Antibody Fv design against an Actinomyces PqqD family chaperone

The target is a lasso peptide biosynthesis PqqD family chaperone from Actinomyces.

Target sequence: MANKKAAPLRVQTDYGEVALAPKSGKYWHLNSTAAQILDELQSGGDARSATDALVATYGISAEQASRDVASTIASLHREGLV

Starting Fv, with the heavy chain (HC) and light chain (LC) each numbered sequentially: VH: EVQLQQSGPELVKPGASVKMSCKASGYTSTSEVMHWVKQKPGQGLEWIGYIWIDTGYTKYNEKFKGKATLTSDKSSSTAYMELSSLTSEDSAVYYCARGSIFEYWGQGTLVTVSA VL: DIVMTQSPATLSVTPGDRVSLSCRASQSVGNKLHWYRQKSHESPRLLIKYATVLESGIPSRFSGSGSGSDFTLSINSVEPEDVGVYYCQNRRRGQLTFGSGTKLEIK

Predicted structure:
């Protein structure tokens, strides 16, 4: 399940939201899509629920949302954020 | 469809502990997360926390840390909640709910704490 | 913490009425707002997800609107089976909060 690691530290700043990876100590600015996907994972969701959230938020197709979720989760995993 | 069967009502004394169960049956495409919710008589709903049944990973509402302990048994698709150091404030119906947006709910377990 | 304020606390109506139930968040929750109905002596049931999306199997007389901090659930023509308590719920950063509820009654 996507939410098996310790949750990253999340901070709202004047320039948007920032997440801190506990393994690397690096930080990333979260765009709204990535922030929404991370919110779903932290709330007990998974790739499917994150896909549903993007469809509801942006009105894109389920197929496009699924691809965006998969790509974003892969990126978050690579950076140690999930 | 997914069904959630909760354990029966409990009548317990102050200071004791109680452990209740929620068994999931049926297959669905929703996640294997199980949420727990408290509802005192005549009152609203309060989120306690969740557990991923297959891994045992938990997250708690800070208000319930130290009060509630969530565990699971992957082989039986069962989630458990133990409430400790019971007081009259713990008298409530406790629901389990499955899915990230609470798509499926159990029937509730009534806990009555009485001297 | 985000406080979810629902109004009115109780709403008494006649079948066929159009009704609106309000939910206000103390901070913006975007579209992370869900609506549930709990009938007497029953478990809650999901009605509307992500503020505006009707859950499968829910009658089309129900609708949701709003975003950010102000949300509305509407029932276009109330039926006797619609009695119960309606709760909004927000989800933010892994914390989940229900509103205080609106009780819908038939006169």
């Amino acid at each position: 399940m996507a939410n098996k690691k310790a949750a990253p530290l999340r901070v709202q700043t004047d320039y948007g939201e920032v997440a801190l990876a506990p393994k690397s100590g690096k930080y990333w600015h979260l765009n709204s899509t990535a922030a929404q996907i991370l919110d779903e994972l932290q709330s007990g969701g998974d790739a499917r629920s994150a896909t549903d959230a993007l469809v509801a938020t942006y009105g894109i197709s389920a197929e496009q949302a699924s691809r965006d979720v998969a790509s974003t989760i892969a990126s978050l995993h690579r950076e140690g954020l999930v | 469809e997914v069904q959630l069967q909760q354990s029966g009502p409990e009548l317990v004394k102050p200071g004791a502990s109680v452990k209740m169960s929620c068994k999931a049956s049926g297959y669905t495409s929703t996640s294997e997360v199980m949420h727990w919710v408290k509802q005192k008589p005549g009152q609203g709903l309060e989120w306690i926390g969740y557990i991923w049944i297959d891994t045992g990973y938990t997250k708690y509402n800070e208000k319930f840390k130290g009060k509630a302990t969530l565990t699971s048994d992957k082989s039986s698709s069962t989630a458990y909640m133990e409430l400790s150091s019971l007081t009259s404030e713990d008298s409530a119906v406790y629901y389990c709910a499955r899915g990230s947006i609470f798509e499926y709910w159990g029937q509730g377990t009534l806990v009555t704490v009485s001297a | 913490d985000i406080v979810m304020t629902q109004s009115p606390a109780t709403l008494s109506v006649t079948p066929g009425d159009r009704v609106s139930l309000s939910c206000r968040a103390s901070q913006s929750v975007g579209n992370k707002l869900h609506w549930y109905r709990q009938k007497s002596h029953e478990s809650p049931r999901l009605l509307i997800k992500y503020a505006t999306v009707l859950e499968s199997g829910i009658p089309s007389r129900f609708s949701g609107s709003g975003s950010g901090s102000d949300f509305t659930l509407s029932i276009n023509s109330v039926e006797p089976e619609d009695v119960g308590v309606y709760y909004c719920q927000n989800r933010r950063r892994g914390q989940l909060t229900f509103g205080s509820g609106t009780k819908l009654e038939i006169k």

All structures here are computed, and every effect on binding is a prediction rather than a measurement.

Step 1 mutates HC serine 29 to tryptophan, HC threonine 30 to tyrosine, HC lysine 59 to asparagine and LC arginine 93 to tyrosine. Predicted binding is unchanged, and the starting design remains the parent, the best design so far on which each step builds. Neither Fv is placed reliably on the target, so the added aromatic rings cannot be assigned contacts.

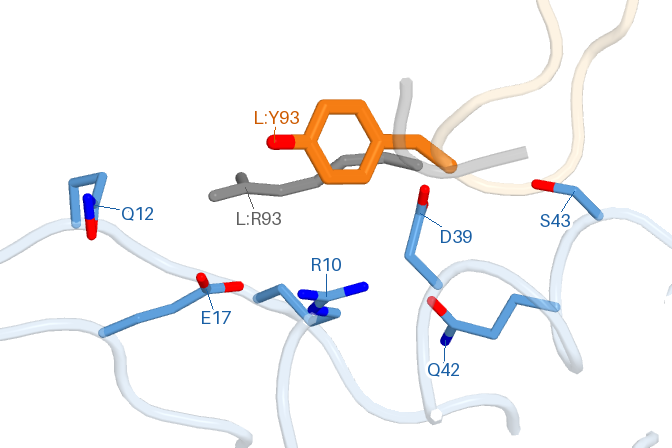
LC arginine 93 to tyrosine, with the old side chain in gray, the new one in orange and target residues, including Arg10, Gln12 and Glu17, in blue. Each close-up shows one of several predicted models, with close polar atoms joined by dashes; the text counts only contacts that most of the models share.

Step 2 changes HC serine 29 to leucine and HC serine 31 to leucine. Predicted binding is reduced, and the parent is kept. Two small polar side chains in CDR-H1 become larger and hydrophobic, but without a dependable model of either complex the cause of the loss is unclear.

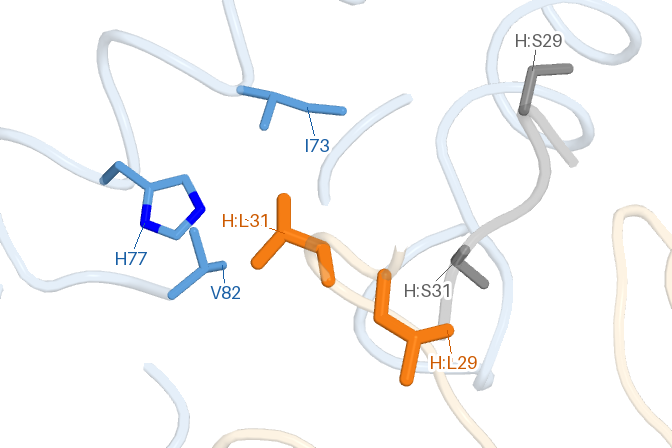
HC serine 29 to leucine and HC serine 31 to leucine, with target Ile73, His77 and Val82 and the parent overlaid on the new pose.

Step 3 combines HC serine 29 to tryptophan, HC tryptophan 52 to histidine, HC serine 100 to glutamine and LC lysine 32 to histidine. The variant is expected to be a weaker binder and is dropped. Its position on the target is again uncertain, and the loss cannot be traced to any one of the altered loops.

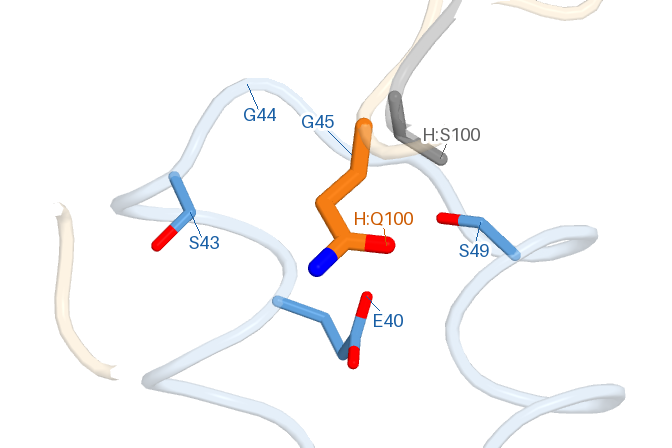
HC serine 100 to glutamine, with target Glu40, Gly44, Gly45 and Ser49.

Step 4, LC arginine 91 to lysine, leaves predicted binding about the same and is not retained. In this model the CDR-L3 lysine forms a salt bridge with target Glu40 and rests against target Ser43. A positive charge suits that acidic spot on the helix, but arginine is also positive, which may be why the exchange brings no advantage.

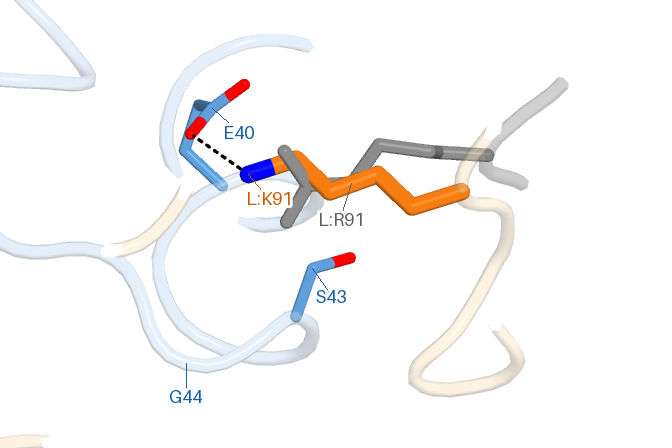
LC arginine 91 to lysine, with target Glu40, Ser43 and Gly44.

Step 5 mutates HC serine 100 to proline. Predicted binding is improved, and this variant becomes the parent. Whereas the starting design has no well-defined placement, HC Pro100 now lies against target Gly45 and Ser49, where a loop leads into a helix. Its compact ring plausibly fits these small residues, and its restricted backbone may also steady CDR-H3.

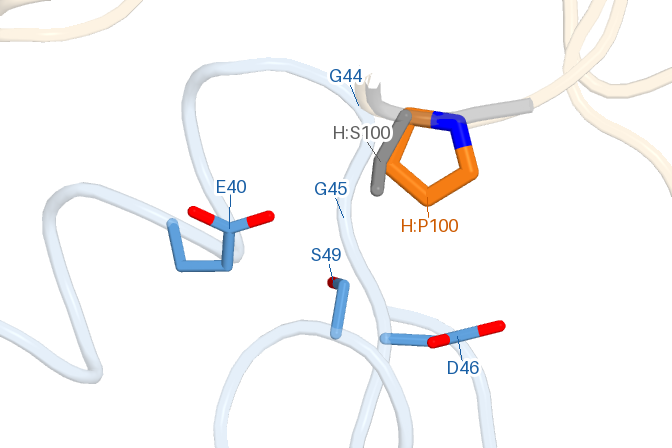
HC serine 100 to proline, with target Gly44, Gly45, Asp46 and Ser49.

Step 6 pairs HC isoleucine 101 to asparagine with LC arginine 93 to phenylalanine. The modelled interface improves greatly, and both mutations are carried forward. LC Arg93 makes a salt bridge with target Glu17 but also sits near the like charge of target Arg10. The phenylalanine instead packs against target Arg10 and Gln12, with a backbone hydrogen bond to target Asp39. A neutral ring probably relieves repulsion while covering the long side chains beneath it. HC Asn101 only grazes target Glu40, and the isoleucine it replaces has no stable contact. The contacts thus point to the LC mutation, although this step does not separate the two.

Elsewhere, LC Lys32 gains hydrogen bonds to target Gln36, and LC Arg91 bonds to the side chain of target Ser43 instead of its backbone. Packing is lost between HC Pro100 and target Gly45, and between LC Tyr50 and target Asp52.

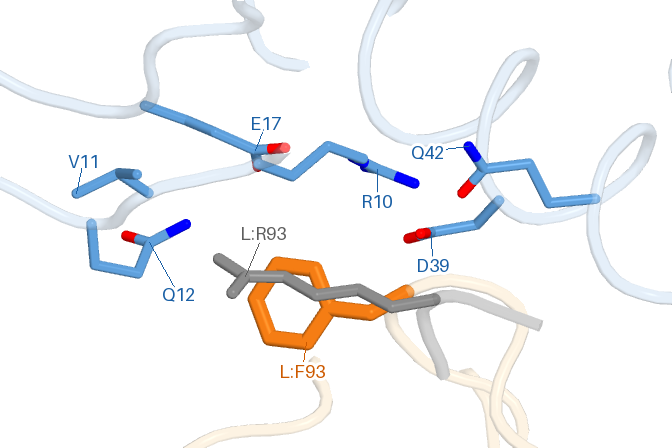
LC arginine 93 to phenylalanine, with target Arg10, Gln12, Glu17 and Asp39.

Step 7 introduces LC lysine 32 to methionine and LC arginine 91 to lysine. Predicted binding is unchanged, so the parent stands. The methionine keeps the packing against target Asp39 but gives up the contacts with target Gln36 and a salt bridge to target Glu40. LC Lys91 touches target Ser43 without the arginine's hydrogen bond. New packing of LC Val53 against target Ala56 may offset part of these losses.

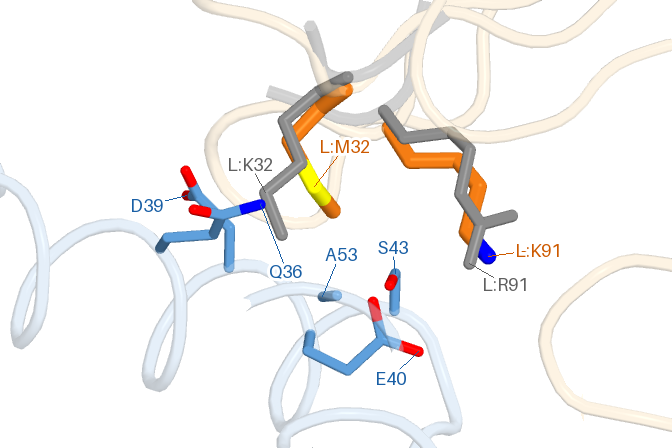
LC lysine 32 to methionine and LC arginine 91 to lysine, with target Gln36, Asp39, Glu40 and Ser43.

Step 8 changes HC tyrosine 50 to serine and HC threonine 55 to valine. The modelled interface deteriorates sharply, and the pair is discarded. HC Tyr50 hydrogen-bonds to the backbone of target Gln42 and covers target Ser43 and Gly44, whereas the much shorter serine makes no lasting contact. Target Gly45 also loses HC Trp52 as a partner and gains HC Pro100. Because HC residue 55 merely brushes target Ala2 in both forms, loss of the tyrosine is the likelier cause.

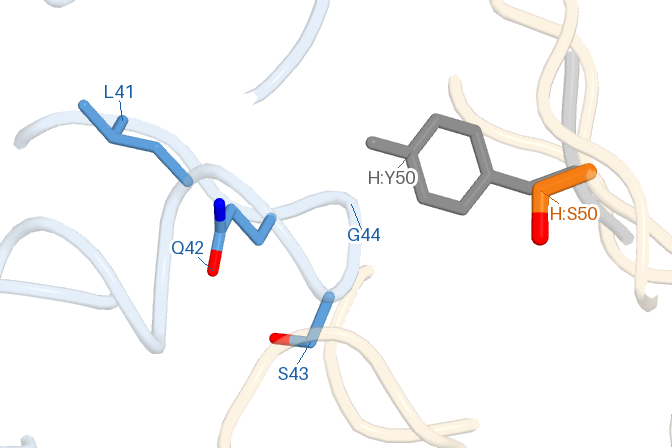
HC tyrosine 50 to serine, with target Leu41, Gln42, Ser43 and Gly44.

In step 9, HC serine 31 to aspartate makes no appreciable difference to predicted binding and is not kept. The serine has only glancing contact with target Gly44, Asp46 and Arg48, and the aspartate with Asp46 alone. The position seems too peripheral for the added charge to matter.

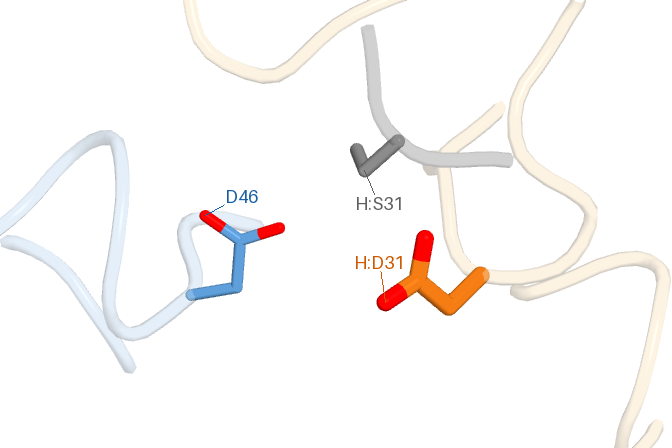
HC serine 31 to aspartate, with target Asp46 and the parent overlaid on the new pose.

Step 10 combines HC tyrosine 57 to valine with LC leucine 96 to tyrosine. The result is expected to be a much weaker binder, and the parent is retained. HC Tyr57 lies along target Ala2, Asn3 and Lys4, a stretch that valine hardly reaches. LC Tyr96 preserves the leucine's packing against target Ser43 and adds a hydrogen bond to its backbone, but the Fv shifts on the target.

In the shifted complex, HC Tyr50 loses its bond to target Gln42 and its packing against target Ser43, and LC Lys32 loses its bond to the target Gln36 backbone. New salt bridges from HC Glu32 to target Arg48 and from LC Lys49 to target Asp52 do not compensate, nor does HC Pro100 returning to target Gly45. The missing HC ring, the extra LC bulk or both could be responsible.

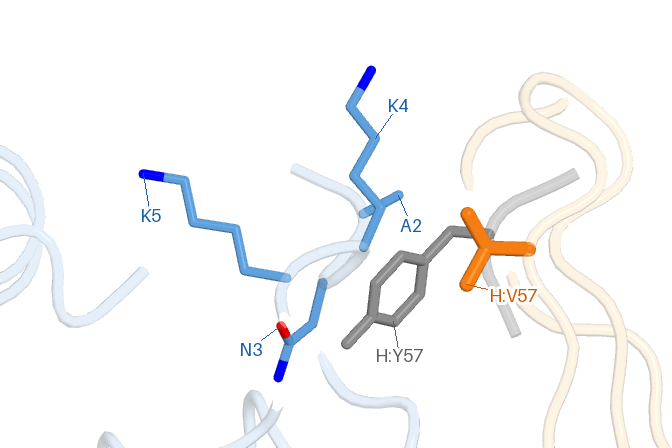
HC tyrosine 57 to valine, with target Ala2, Asn3, Lys4 and Lys5.

Step 11 mutates LC tyrosine 50 to leucine. Predicted binding is greatly reduced, and the tyrosine stays. This CDR-L2 residue spans two helical segments of the target, hydrogen-bonding to Glu40 while packing against Ala53 and Ala56. Leucine retains only the Ala53 contact. Further away, HC Trp52 parts from target Ala2 and HC Tyr57 from target Asn3. The site appears to favor a broad ring with a polar tip over a purely aliphatic group.

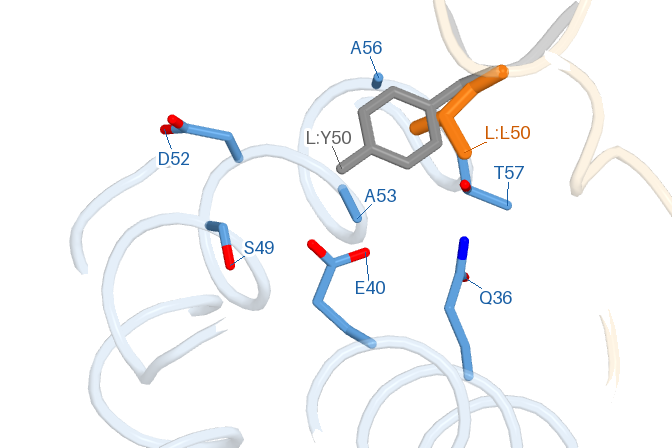
LC tyrosine 50 to leucine, with target Glu40, Ser49, Ala53 and Ala56.

Step 12 makes the mutation LC lysine 32 to methionine alone. Predicted binding holds level, and the parent does not change. Methionine still packs against target Gln36 and Asp39 but lacks the lysine's hydrogen bonds to Gln36 and its salt bridge to target Glu40. LC Asn31 picks up a bond to target Gln36, while HC Trp52 loses contact with target Ala2. A long side chain evidently suffices at LC position 32, with or without charge.

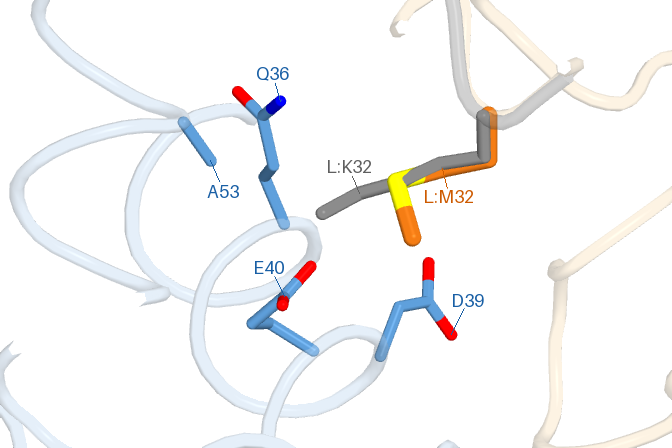
LC lysine 32 to methionine, with target Gln36, Asp39, Glu40 and Ala53.

Step 13 changes HC tryptophan 52 to arginine. The variant is expected to bind about as well as the parent and is not adopted. Tryptophan covers target Ala2, Gly44 and Gly45. Arginine stays against Gly44 and donates hydrogen bonds to the target backbone at Leu41 and Gly45, and HC Pro100 regains its Gly45 contact. The exchange of packing for hydrogen bonding appears roughly even.

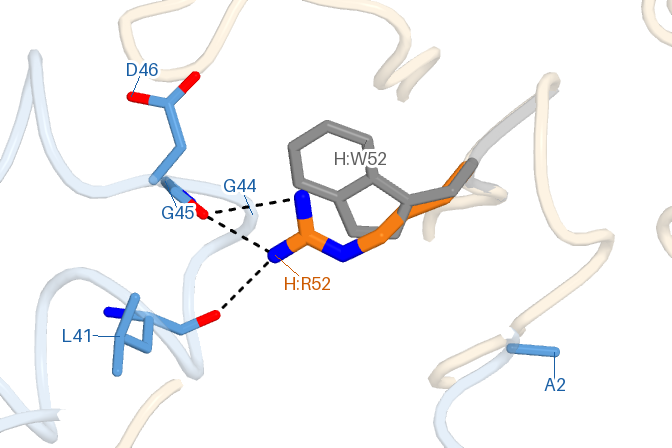
HC tryptophan 52 to arginine, with target Ala2, Leu41, Gly44 and Gly45.

Step 14 combines HC tryptophan 52 to arginine, LC asparagine 31 to threonine, LC lysine 32 to methionine and LC threonine 52 to lysine. Predicted binding is improved, and all four pass into the new parent. HC Arg52 repeats its backbone bonds from step 13, and LC Met32 keeps only the packing against target Asp39. LC Thr31 preserves the asparagine's hydrogen bond to target Thr57 and adds one to target Gln36. LC Lys52 reaches far enough to bond to the backbone of target Ala56, where the threonine has no consistent contact.

In addition, HC Pro100 meets target Gly45 and LC Val53 meets target Ala56, while HC Tyr57 leaves target Lys4. Since HC Arg52 and LC Met32 are each neutral alone, the gain may come from the other two mutations or from the combination.

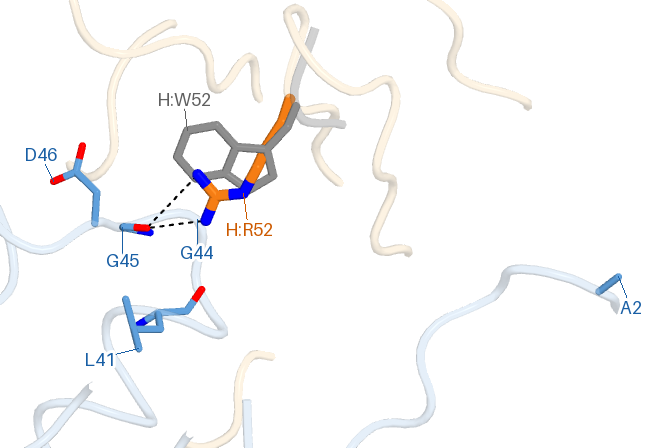
HC tryptophan 52 to arginine, with target Leu41, Gly44, Gly45 and Asp46.

With HC glutamate 32 to tyrosine in step 15, predicted binding is unchanged, and the parent is kept. The glutamate has no persistent partner, and the tyrosine only skims target Arg48, probably burying too little of its ring to contribute.

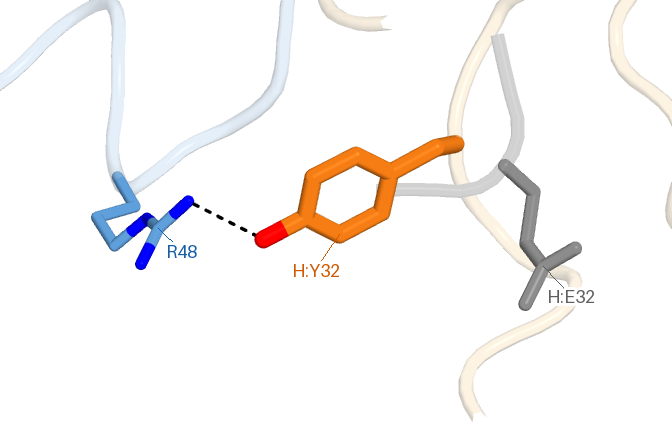
HC glutamate 32 to tyrosine, with target Arg48.

Step 16 introduces HC serine 31 to proline, HC tyrosine 50 to histidine, HC arginine 52 to leucine and LC glycine 94 to proline. The modelled interface deteriorates severely, and none is retained. HC His50 still touches target Ser43 but loses the tyrosine's bond to target Gln42 and its cover of target Gly44. The HC Leu52 side chain cannot bond to the backbone of target Leu41 or Gly45 and scarcely meets Gly44. HC Pro31 gains only a faint contact with target Arg48.

LC Pro94 loses the glycine's slight contact with target Gln42 and Ser43. Its neighbor LC Phe93 gives up target Arg10 and the backbone bond to target Asp39, packing against target Gln42 instead. Lost CDR-H2 hydrogen bonds and a distorted CDR-L3 are both plausible causes.

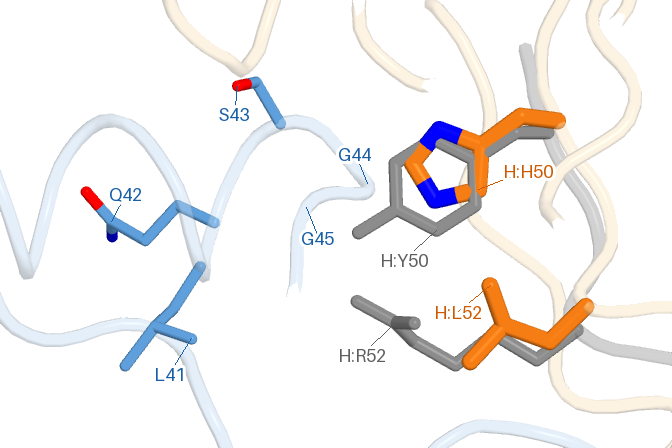
HC tyrosine 50 to histidine and HC arginine 52 to leucine, with target Leu41 through Gly45.

Step 17, HC isoleucine 53 to proline, has no clear effect on predicted binding and is not carried forward. Neither residue engages the target steadily, which may explain the tolerance. LC Arg91 gains packing against target Ser43 without evident benefit.

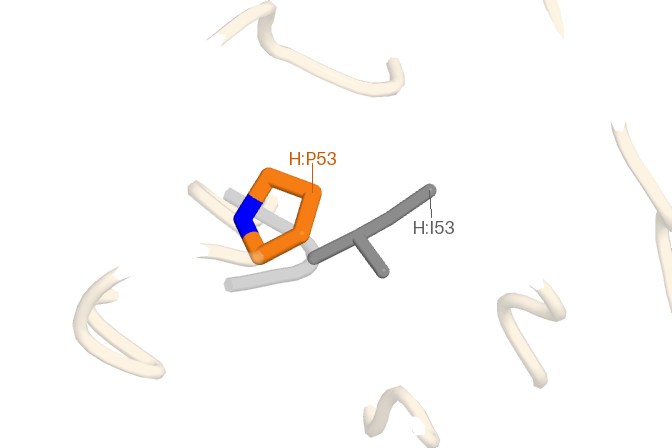
HC isoleucine 53 to proline, with no target residue near enough to be drawn.

Step 18 mutates LC phenylalanine 93 to serine. This variant is expected to be a weaker binder, so the phenylalanine stays. Serine keeps the backbone hydrogen bond to target Asp39 and adds another through its hydroxyl. However, the packing against target Arg10 and Gln12 disappears, as does that of LC Arg92 against Asp39. Because serine is also uncharged, the result suggests that the ring contributes more than relief from repulsion. Tyrosine here brings no gain in step 1, but that variant carries other mutations and lacks HC Pro100, so the value of a ring may depend on context.

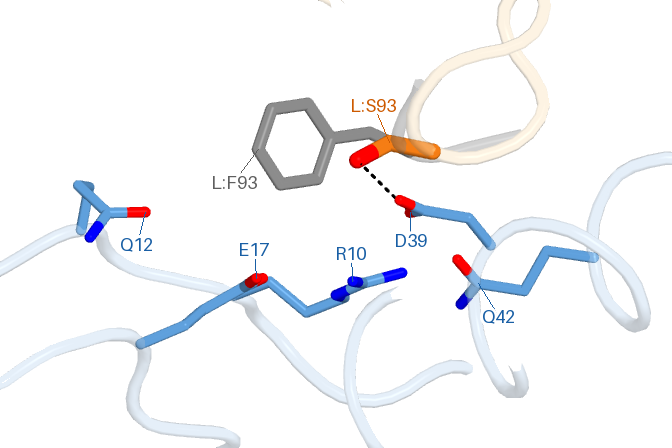
LC phenylalanine 93 to serine, with target Arg10, Gln12 and Asp39.

The best design overall is the parent from step 14, which has a confidently modelled interface and is expected to be a much stronger binder than the starting Fv. It differs from the start by HC Arg52, Pro100 and Asn101 and by LC Thr31, Met32, Lys52 and Phe93.

Final sequence: VH: EVQLQQSGPELVKPGASVKMSCKASGYTSTSEVMHWVKQKPGQGLEWIGYIRIDTGYTKYNEKFKGKATLTSDKSSSTAYMELSSLTSEDSAVYYCARGPNFEYWGQGTLVTVSA VL: DIVMTQSPATLSVTPGDRVSLSCRASQSVGTMLHWYRQKSHESPRLLIKYAKVLESGIPSRFSGSGSGSDFTLSINSVEPEDVGVYYCQNRRFGQLTFGSGTKLEIK

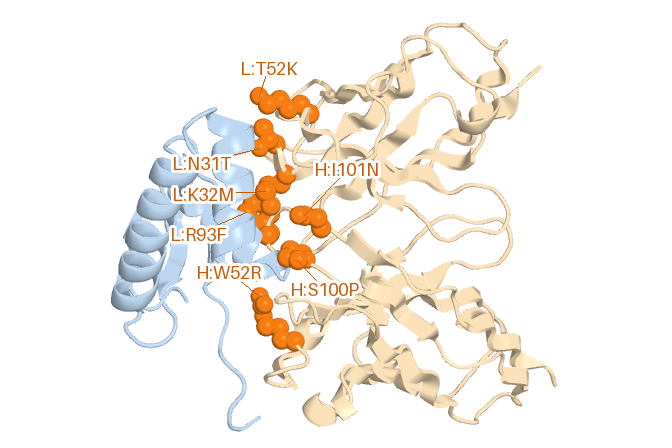
The whole final complex, with the target in pale blue, the binder in pale orange and the side chains that differ from the start as orange spheres.

The predictions favor a binder that surrounds the target helix from Gln36 to Ser43 and the Gly44 and Gly45 loop that follows it. At the end of that helix, exposed target backbone suits long hydrogen-bond donors and close packing. These come from tyrosine at HC 50, arginine or tryptophan at HC 52 and a compact proline at HC 100, supported by HC Val33 and LC Leu96. Target Glu40 is met by a positive side chain at LC 91, either arginine or lysine, and by tyrosine at LC 50, whose ring also covers target Ala53 and Ala56.

Around this core, the models favor phenylalanine at LC 93 against target Arg10 and Gln12, while LC Arg92 pairs with target Glu17 and Asp39 despite lying near Arg10. LC 32 accepts lysine or methionine against target Asp39. Hydrogen-bond donors at LC 31 and LC 52 reach target Gln36, Thr57 and Ala56, although their benefit is seen only in combination.

The predictions argue most directly against replacing the rings at LC 50 and LC 93 with smaller side chains. Combinations that shorten HC Tyr50, or that shrink HC Tyr57 while enlarging LC Leu96, are also strongly disfavored, and leucine at HC 52 and proline at LC 94 remain suspect. Mutations at the fringe, in CDR-H1 or at HC 53, offer no predicted gain.